# Mutating a nanobody against a DUF1893 protein

The target is a DUF1893 domain-containing protein from a Thermoprotei archaeon.

Target sequence: MLKEDLKLAKRILNERKLSLVIVKNGTVLYESSASGIVDLVKAVISLKHKMWESSVADKVVGKAAALLLAYSKVKGVFAEVLSESGLRVLAENNIEFEFKKLVPVILDREKRTVCPFERLTLRVQSPEEAYRILRSLV

Starting nanobody, numbered sequentially along the chain: QVQLVESGGGLVQAEGSLRLSCLVSGDVYNLNNAGWYRQAPGKQREFVARIYPQDVTEYADSVRGRFTISKDNSKKTLYLQMGSLQPEDTAVYYCRLAYGRTYWGQGTQVTVSS

Here is the predicted structure of the unmutated complex.
């Protein structure tokens, strides 16, 4: 089921040019084309424990997104762009993952500075703490 | 049931080489989050090398350039090629696999003599 759910999420992400797709047991639980981490935060708040054991395809996964995914106890992740700190978070939390491109850091849209949400979670170690910080901003 | 068995340890002279193997048995279909750790007498277990999906690797600074982690999914085996060995590399080496949960091997002794 994990391989098939992740495969489905990846296909939908690419074919519909979305930024976030969440699949569980063959069913799409959430999809969004909005940029940034805000929609992942909203999905986590809305779906709660329904995200447990789900498969997530996401266009950009940095440390902040990875901590939210770990908080949500997802089983598998595909990232088009994955940061090195995001990779470590997923691995440390025993989440299976694939990626298209690995980058040192997630930059802002103009590629000049570190993404604001990455800066907010720079020193955060706990998925629970990351959720508290990030949910307070939506 | 998943089990990890290390082999390939032994006694080697300084500047020598060894290749460790970690054979994984049970219902495991990839080695995409696996690594090697070591523990010298009287010290805490420390990270040595890790391999991630798509063959991304990470090494402790003390072994970078001397050790190489690799895997063979078809043989369900993780490897550690150790070169330019020094007495401070003397330790019990443990294989670790994250596959649903974390699994550890029993360890294999590496002793580097001067």
């Amino acid at each position: 089921m994990l391989k098939e759910d992740l495969k489905l999420a990846k296909r939908i992400l690419n074919e519909r040019k979305l930024s976030l797709v969440i699949v569980k047991n063959g069913t799409v639980l959430y999809e969004s084309s909005a940029s940034g981490i805000v929609d992942l935060v909203k999905a986590v708040i809305s779906l709660k424990h329904k995200m447990w054991e789900s498969s997530v395809a996401d266009k950009v996964v940095g440390k902040a997104a990875a901590l939210l995914l770990a908080y949500s106890k997802v089983k598998g992740v595909f990232a088009e762009v994955l940061s090195e700190s995001g990779l470590r978070v997923l691995a440390e939390n025993n989440i299976e993952f694939e990626f298209k491109k690995l980058v040192p850091v997630i930059l802002d849209r103009e590629k000049r500075t570190v993404c604001p949400f990455e800066r907010l979670t720079l020193r955060v170690q706990s998925p629970e703490e990351a959720y508290r910080i990030l949910r307070s901003l939506v | 049931q998943v089990q990890l068995v290390e082999s390939g340890g032994g006694l080697v002279q300084a500047e020598g080489s060894l290749r460790l193997s970690c054979l994984v048995s049970g219902d495991v279909y990839n080695l995409n989050n696996a690594g090697w750790y070591r523990q010298a007498p009287g010290k805490q277990r420390e990270f040595v090398a890790r391999i991630y999906p798509q063959d991304v690797t990470e090494y402790a600074d003390s072994v970078r350039g001397r050790f190489t982690i690799s895997k063979d999914n078809s043989k369900k085996t993780l490897y550690l090629q150790m070169g330019s060995l020094q007495p401070e590399d003397t330790a019990v080496y443990y294989c670790r696999l994250a596959y649903g949960r974390t699994y550890w091997g029993q360890g294999t002794q590496v002793t580097v003599s001067s």

Every structure and binding outcome here is computed rather than measured.

## CDR3 and the neighbouring loops

Evaluate the nanobody mutation p.Arg96Leu: is it predicted to give a better binder, a worse one, or an equivalent one? A better binder, by prediction. Neither arginine nor leucine keeps a steady contact with the target from this CDR3 position, so the contacts do not explain the gain. Replacing a long, charged side chain with a hydrophobic one may help the loop settle. The variant becomes the incumbent.

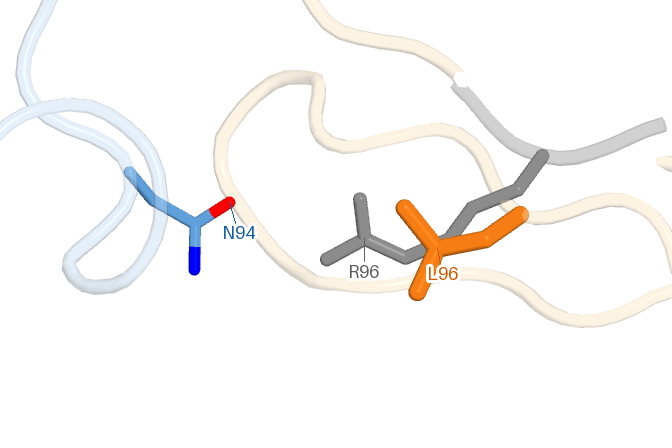
The p.Arg96Leu site near target Asn94, with the old side chain gray, the new one orange and the target blue. Dashes in these pictures mark polar contacts in a single prediction; the text goes by what most predictions agree on, which may be fewer bonds.

Would the p.Tyr99Leu variant be predicted to bind the target more weakly than the incumbent, or more strongly? Probably neither; the predictions are roughly equal. This CDR3 tyrosine only grazes target Asn94, while leucine grazes both Asn94 and Glu96. Nanobody Tyr29 also gains a hydrogen bond to target Glu96, to no net benefit. The aromatic ring seems dispensable in this design, but the incumbent stays.

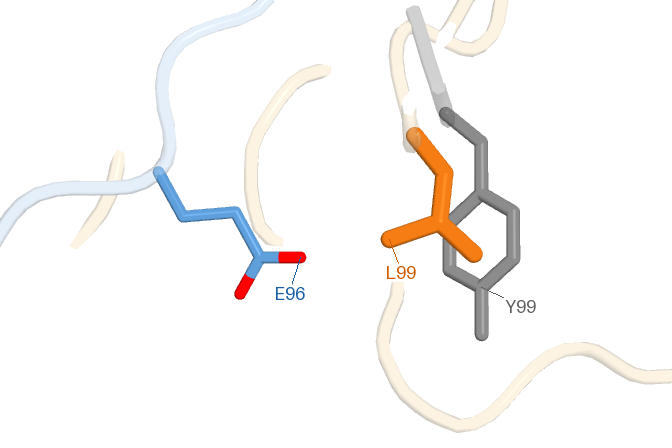
The p.Tyr99Leu mutation beside target Glu96.

Characterise the binding outcome of p.Glu58Tyr/p.Ala98Trp. Predicted binding is severely impaired. In the incumbent, CDR2 Glu58 forms a salt bridge with target Arg88, and Ala98 in CDR3 lightly touches target Asn94. The variant has no reliable modelled placement. Tyrosine cannot supply the negative charge, and tryptophan may crowd the space by Asn94; either could be responsible. Both mutations are dropped.

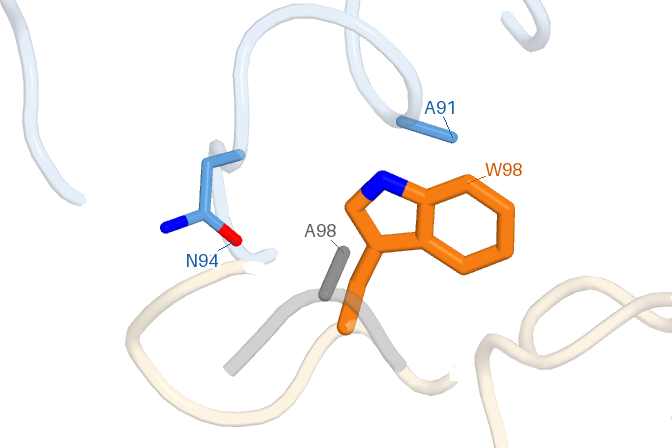
The p.Ala98Trp mutation with target Ala91 and Asn94.

Assume p.Tyr52Ala/p.Ala98Glu were introduced. Is binding predicted to drop? Yes, steeply. Tyr52 in CDR2 rests against Leu87 and Ala91 on a target helix, a nonpolar patch that alanine is probably too short to cover. Glutamate meanwhile adds length and charge where Ala98 just reaches target Asn94. No dependable complex emerges, and the two effects cannot be separated. The incumbent stands.

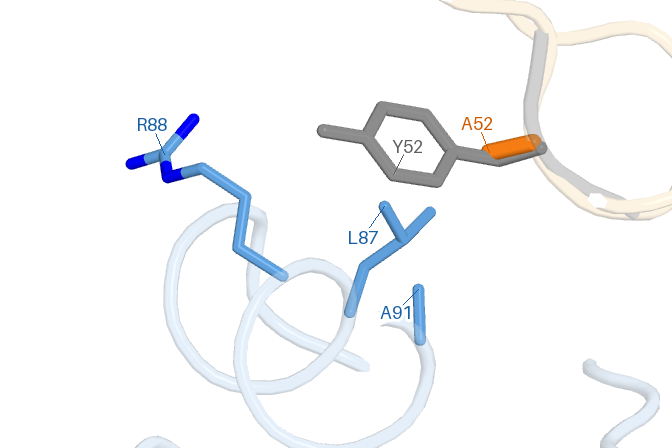
The p.Tyr52Ala mutation, overlaid on the earlier pose, with target Leu87, Arg88 and Ala91.

Is p.Gly100Glu expected to be a better binder, a worse one, or equivalent? It is predicted to be far worse, with no trustworthy binding position, and is discarded. Gly100 in CDR3 makes only glancing contact with target Asn94, so there is little direct interaction to lose. Glycine can adopt backbone angles that other residues resist, and the loop may depend on that freedom, though the added charge could also matter.

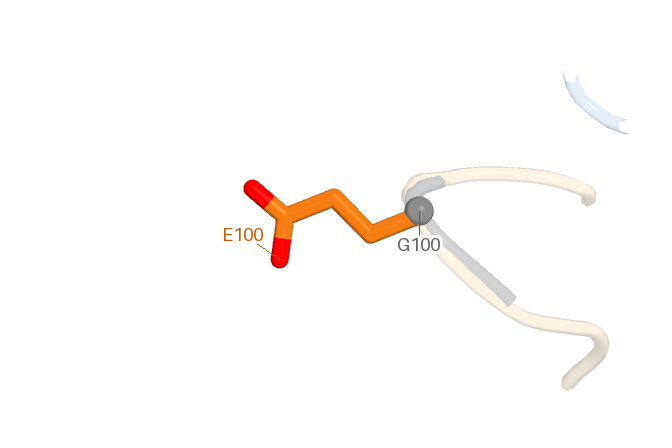
The p.Gly100Glu mutation, overlaid on the earlier pose, with no target residue near enough to draw.

Would p.Ala34Met/p.Tyr99Leu be predicted to bind more weakly or more strongly than the incumbent? Much more weakly, by prediction. Ala34 in CDR1 has no lasting target contact and Tyr99 only brushes target Asn94, yet the variant cannot be placed with confidence. Since p.Tyr99Leu alone is neutral on this same incumbent, suspicion falls on the methionine, alone or in combination. Its bulk may disturb the nanobody's own packing. Neither mutation is kept.

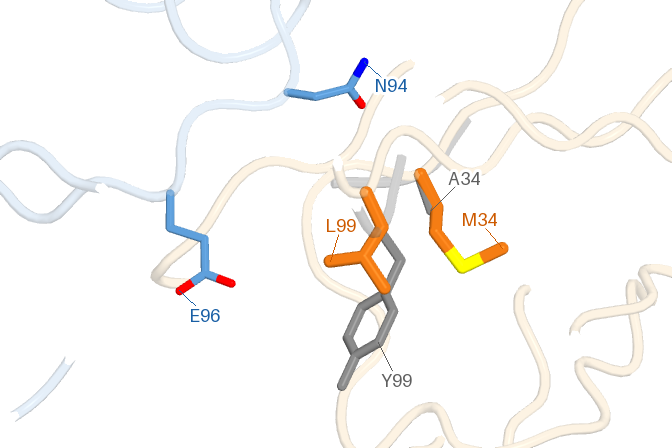
The p.Ala34Met/p.Tyr99Leu mutations, overlaid on the earlier pose, with target Asn94 and Glu96.

What is the binding outcome of p.Tyr29Ser/p.Ala98Gly? Predicted binding improves. Position 29 in CDR1 has no steady target contact with either side chain, and Gly98 skims target Asn94 just as alanine does. The contacts therefore offer no explanation. A benefit from less bulk at 98 would fit the earlier tryptophan and glutamate results, but those also come in pairs, and the serine may contribute here. Both mutations join the incumbent.

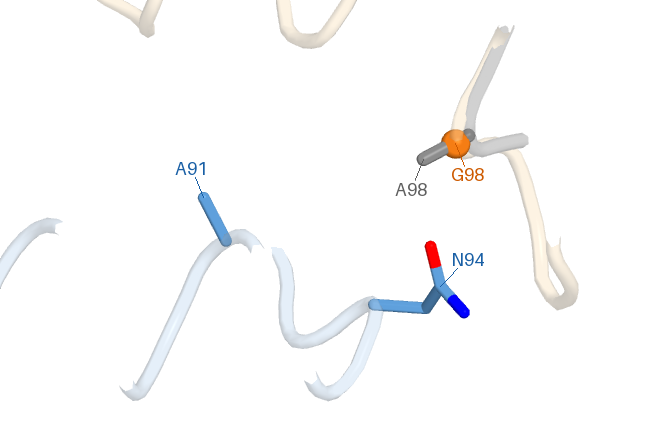
The p.Ala98Gly mutation with target Ala91 and Asn94.

## CDR2 against the target's helix and strands

With p.Glu58Asp introduced, is binding predicted to drop? Yes, and by a large margin. Glu58 in the incumbent both lies against target Arg88 and forms a salt bridge with it. Aspartate, one methylene shorter, retains the bridge but loses the packing. This isolated change suggests that charge is not enough: the side chain also needs the reach to lie alongside the arginine. Glutamate stays.

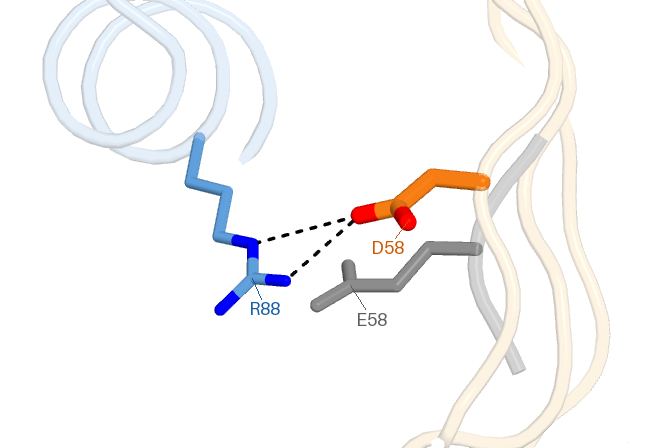
The p.Glu58Asp mutation beside target Arg88.

Evaluate p.Tyr52Val/p.Tyr99Asn: better, worse, or equivalent? Far worse in the prediction, which finds no convincing complex. Valine is hydrophobic, but it lacks the broad ring that Tyr52 lays across target Leu87 and Ala91. Asparagine puts a small polar group where Tyr99 grazes target Asn94. Lost helix packing is a plausible cause, although this step cannot exclude an effect at 99. The incumbent is unchanged.

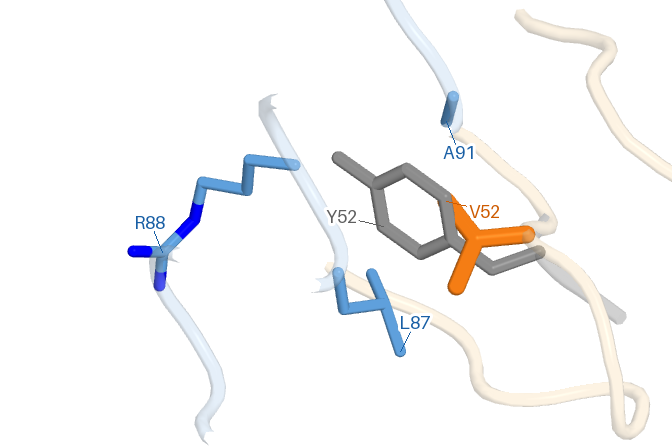
The p.Tyr52Val mutation, overlaid on the earlier pose, with target Leu87, Arg88 and Ala91.

Would the p.Pro53Thr variant be expected to bind more weakly, or more strongly? Far more weakly, according to the prediction, which no longer settles on a binding position. Pro53 sits against Phe97 on a target strand. Proline offers a nonpolar ring that suits an aromatic partner, and it also restrains the CDR2 backbone. Threonine probably does neither job as well, and the proline is retained.

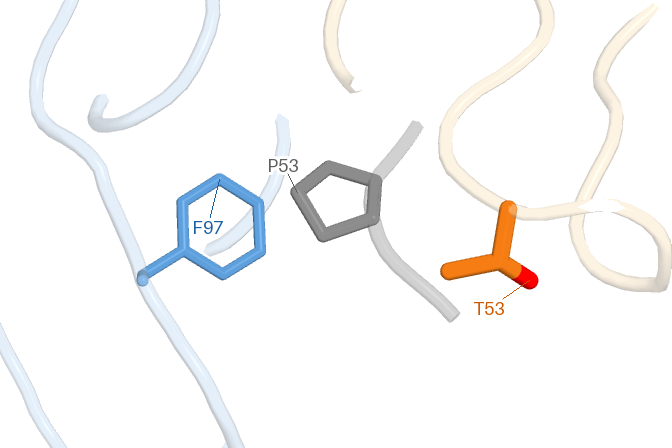
The p.Pro53Thr mutation, overlaid on the earlier pose, with target Phe97.

Characterise the outcome of p.Tyr52Asp/p.Val56Met. Computed binding is badly impaired, and the variant's placement is uncertain. Aspartate brings a charge to the nonpolar patch of target Leu87 and Ala91 that Tyr52 covers. Val56, also in CDR2, nestles among target Leu87, Phe99 and Leu102, where the longer methionine may not fit. Either mutation could account for the loss, and both are set aside.

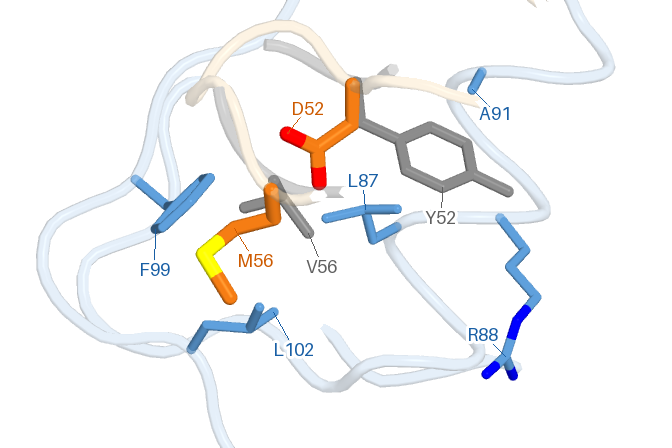
The p.Tyr52Asp/p.Val56Met mutations, overlaid on the earlier pose, with target Leu87, Arg88, Ala91, Phe99 and Leu102.

Assume p.Arg50Lys/p.Val56Leu were introduced. Is binding predicted to fall? Yes, sharply, with no credible complex. Both mutations look conservative. Lysine keeps the charge of CDR2 Arg50, which lightly touches target Ala91 and Glu92, but lacks its flat guanidinium group. Leucine keeps the hydrophobicity of Val56 but changes size and branching against target Leu87, Phe99 and Leu102. Shape may matter at either site, and the incumbent remains.

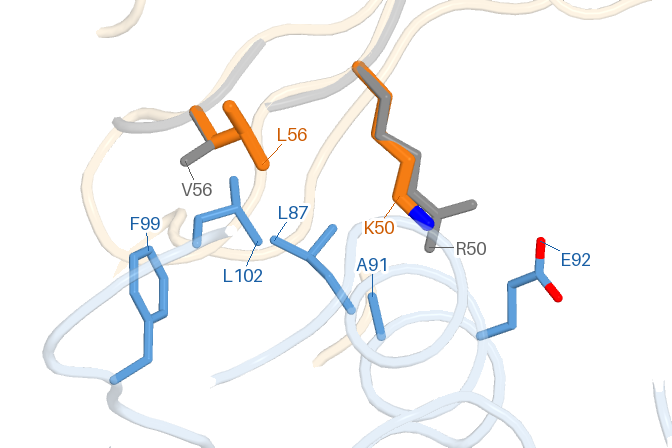
The p.Arg50Lys/p.Val56Leu mutations, overlaid on the earlier pose, with target Leu87, Ala91, Glu92, Phe99 and Leu102.

## CDR2 and the CDR3 contact with target Asn94

Is p.Asp55Gly/p.Thr102Asp better, worse, or equivalent? Better, according to the prediction. Position 55 in CDR2 makes no steady target contact before or after. In CDR3, Asp102 hydrogen-bonds to target Asn94 as the threonine does, and the backbone of nanobody Tyr99 gains a hydrogen bond to that same asparagine. A carboxylate is a good acceptor for an amide, and glycine may ease the CDR2 turn, but neither mutation can be credited separately. Both enter the incumbent.

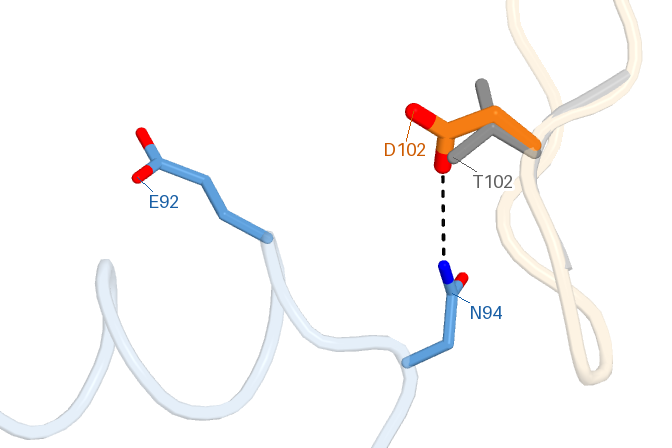
The p.Thr102Asp mutation with target Glu92 and Asn94.

Would p.Pro53Gly/p.Gly100Arg be predicted to bind more weakly than the incumbent, or more strongly? More weakly, as modelled. Gly53 gives up the proline's packing against target Phe97 and only brushes target Phe99, although nanobody Tyr52 now reaches Phe97. Where Gly100 grazes target Asn94, arginine instead brings its positive charge close to target Lys75. The backbone hydrogen bond from nanobody Tyr99 to Asn94 also disappears. Lost packing, repulsion and a shifted loop could all contribute, and the pair is dropped.

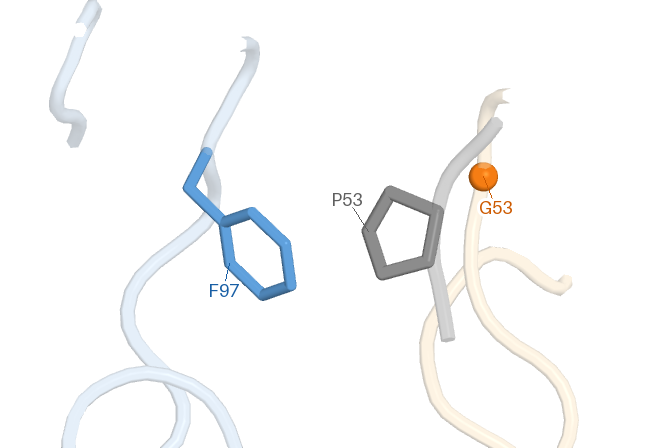
The p.Pro53Gly mutation beside target Phe97.

What binding outcome follows from p.Tyr52Met/p.Gly100Pro? Predicted binding is greatly impaired, and no well-defined complex forms in the model. Methionine is nonpolar but flexible, unlike the flat tyrosine ring on target Leu87 and Ala91. Proline stiffens the CDR3 backbone where glycine skims target Asn94. Either change may be costly, in keeping with earlier results at both positions. The incumbent holds.

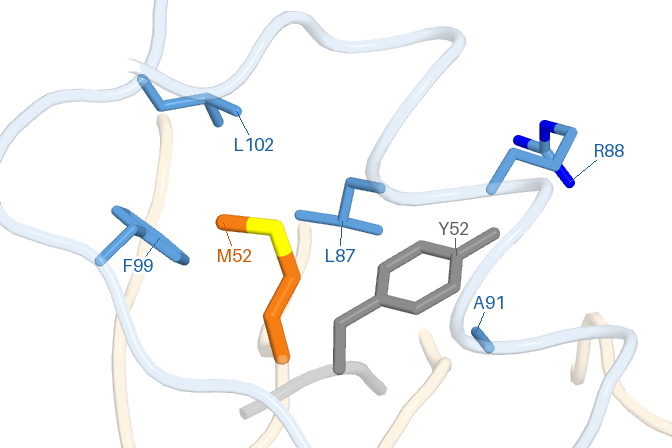
The p.Tyr52Met mutation with target Leu87, Arg88, Ala91, Phe99 and Leu102.

Suppose p.Tyr99Gly were introduced. Is binding predicted to drop? Yes, heavily. Glycine preserves the backbone hydrogen bond that Tyr99 makes to target Asn94, so the contacts do not account for the loss. Leucine is tolerated here in an earlier design, which suggests that a sizeable side chain helps support the loop. With Gly98 and Gly100 on either side, another glycine may leave CDR3 too floppy. Tyrosine stays.

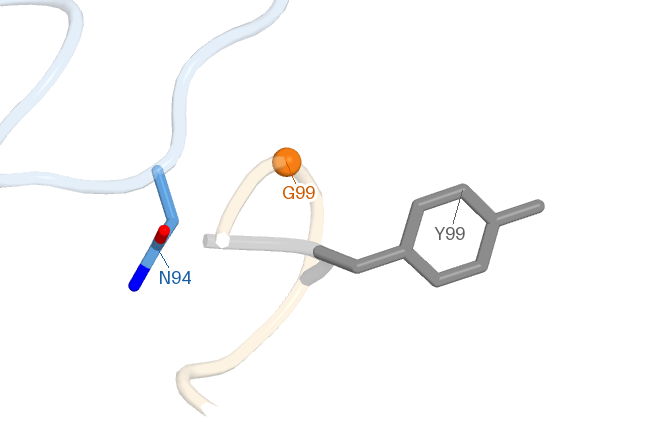
The p.Tyr99Gly mutation beside target Asn94.

## What the target wants from a binder

The best design overall carries p.Tyr29Ser/p.Asp55Gly/p.Arg96Leu/p.Ala98Gly/p.Thr102Asp. It is predicted to bind far better than the starting nanobody, through a confidently modelled interface.

Final sequence: QVQLVESGGGLVQAEGSLRLSCLVSGDVSNLNNAGWYRQAPGKQREFVARIYPQGVTEYADSVRGRFTISKDNSKKTLYLQMGSLQPEDTAVYYCLLGYGRDYWGQGTQVTVSS

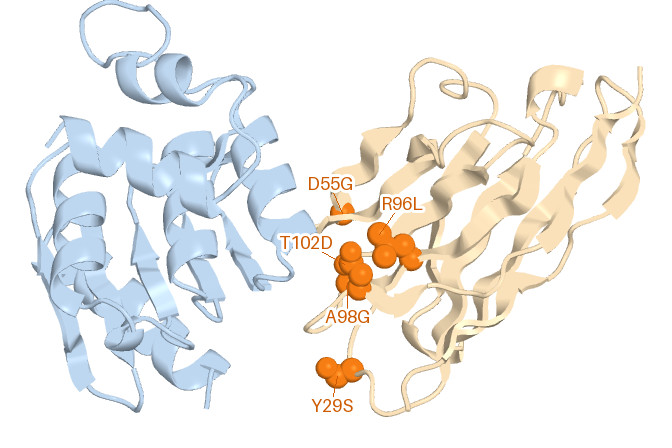
The final complex, with the target pale blue, the nanobody pale orange and the side chains that differ from the start as orange spheres.

The predictions favor keeping the CDR2 core intact: aromatic Tyr52 on target Leu87 and Ala91, rigid Pro53 on target Phe97, compact Val56 among target Leu87, Phe99 and Leu102, and Glu58 with both the charge and length for target Arg88. The evidence is cleanest at 53 and 58, since 52 and 56 change only in pairs. Nanobody Asn33 and Gln54, never varied, lie against target Ala91 and Phe99 respectively and hydrogen-bond to their backbones.

Around target Asn94, the predictions favor hydrogen bonds from nanobody Asp102 and the Tyr99 backbone, with glycine at 100, a substantial side chain at 99 and probably a small residue at 98. The computed gains come from these margins and from positions without steady target contact. The predictions argue against even conservative swaps in the CDR2 core, extra bulk at nanobody position 34, a run of glycines through CDR3 and, more tentatively, positive charge near target Lys75.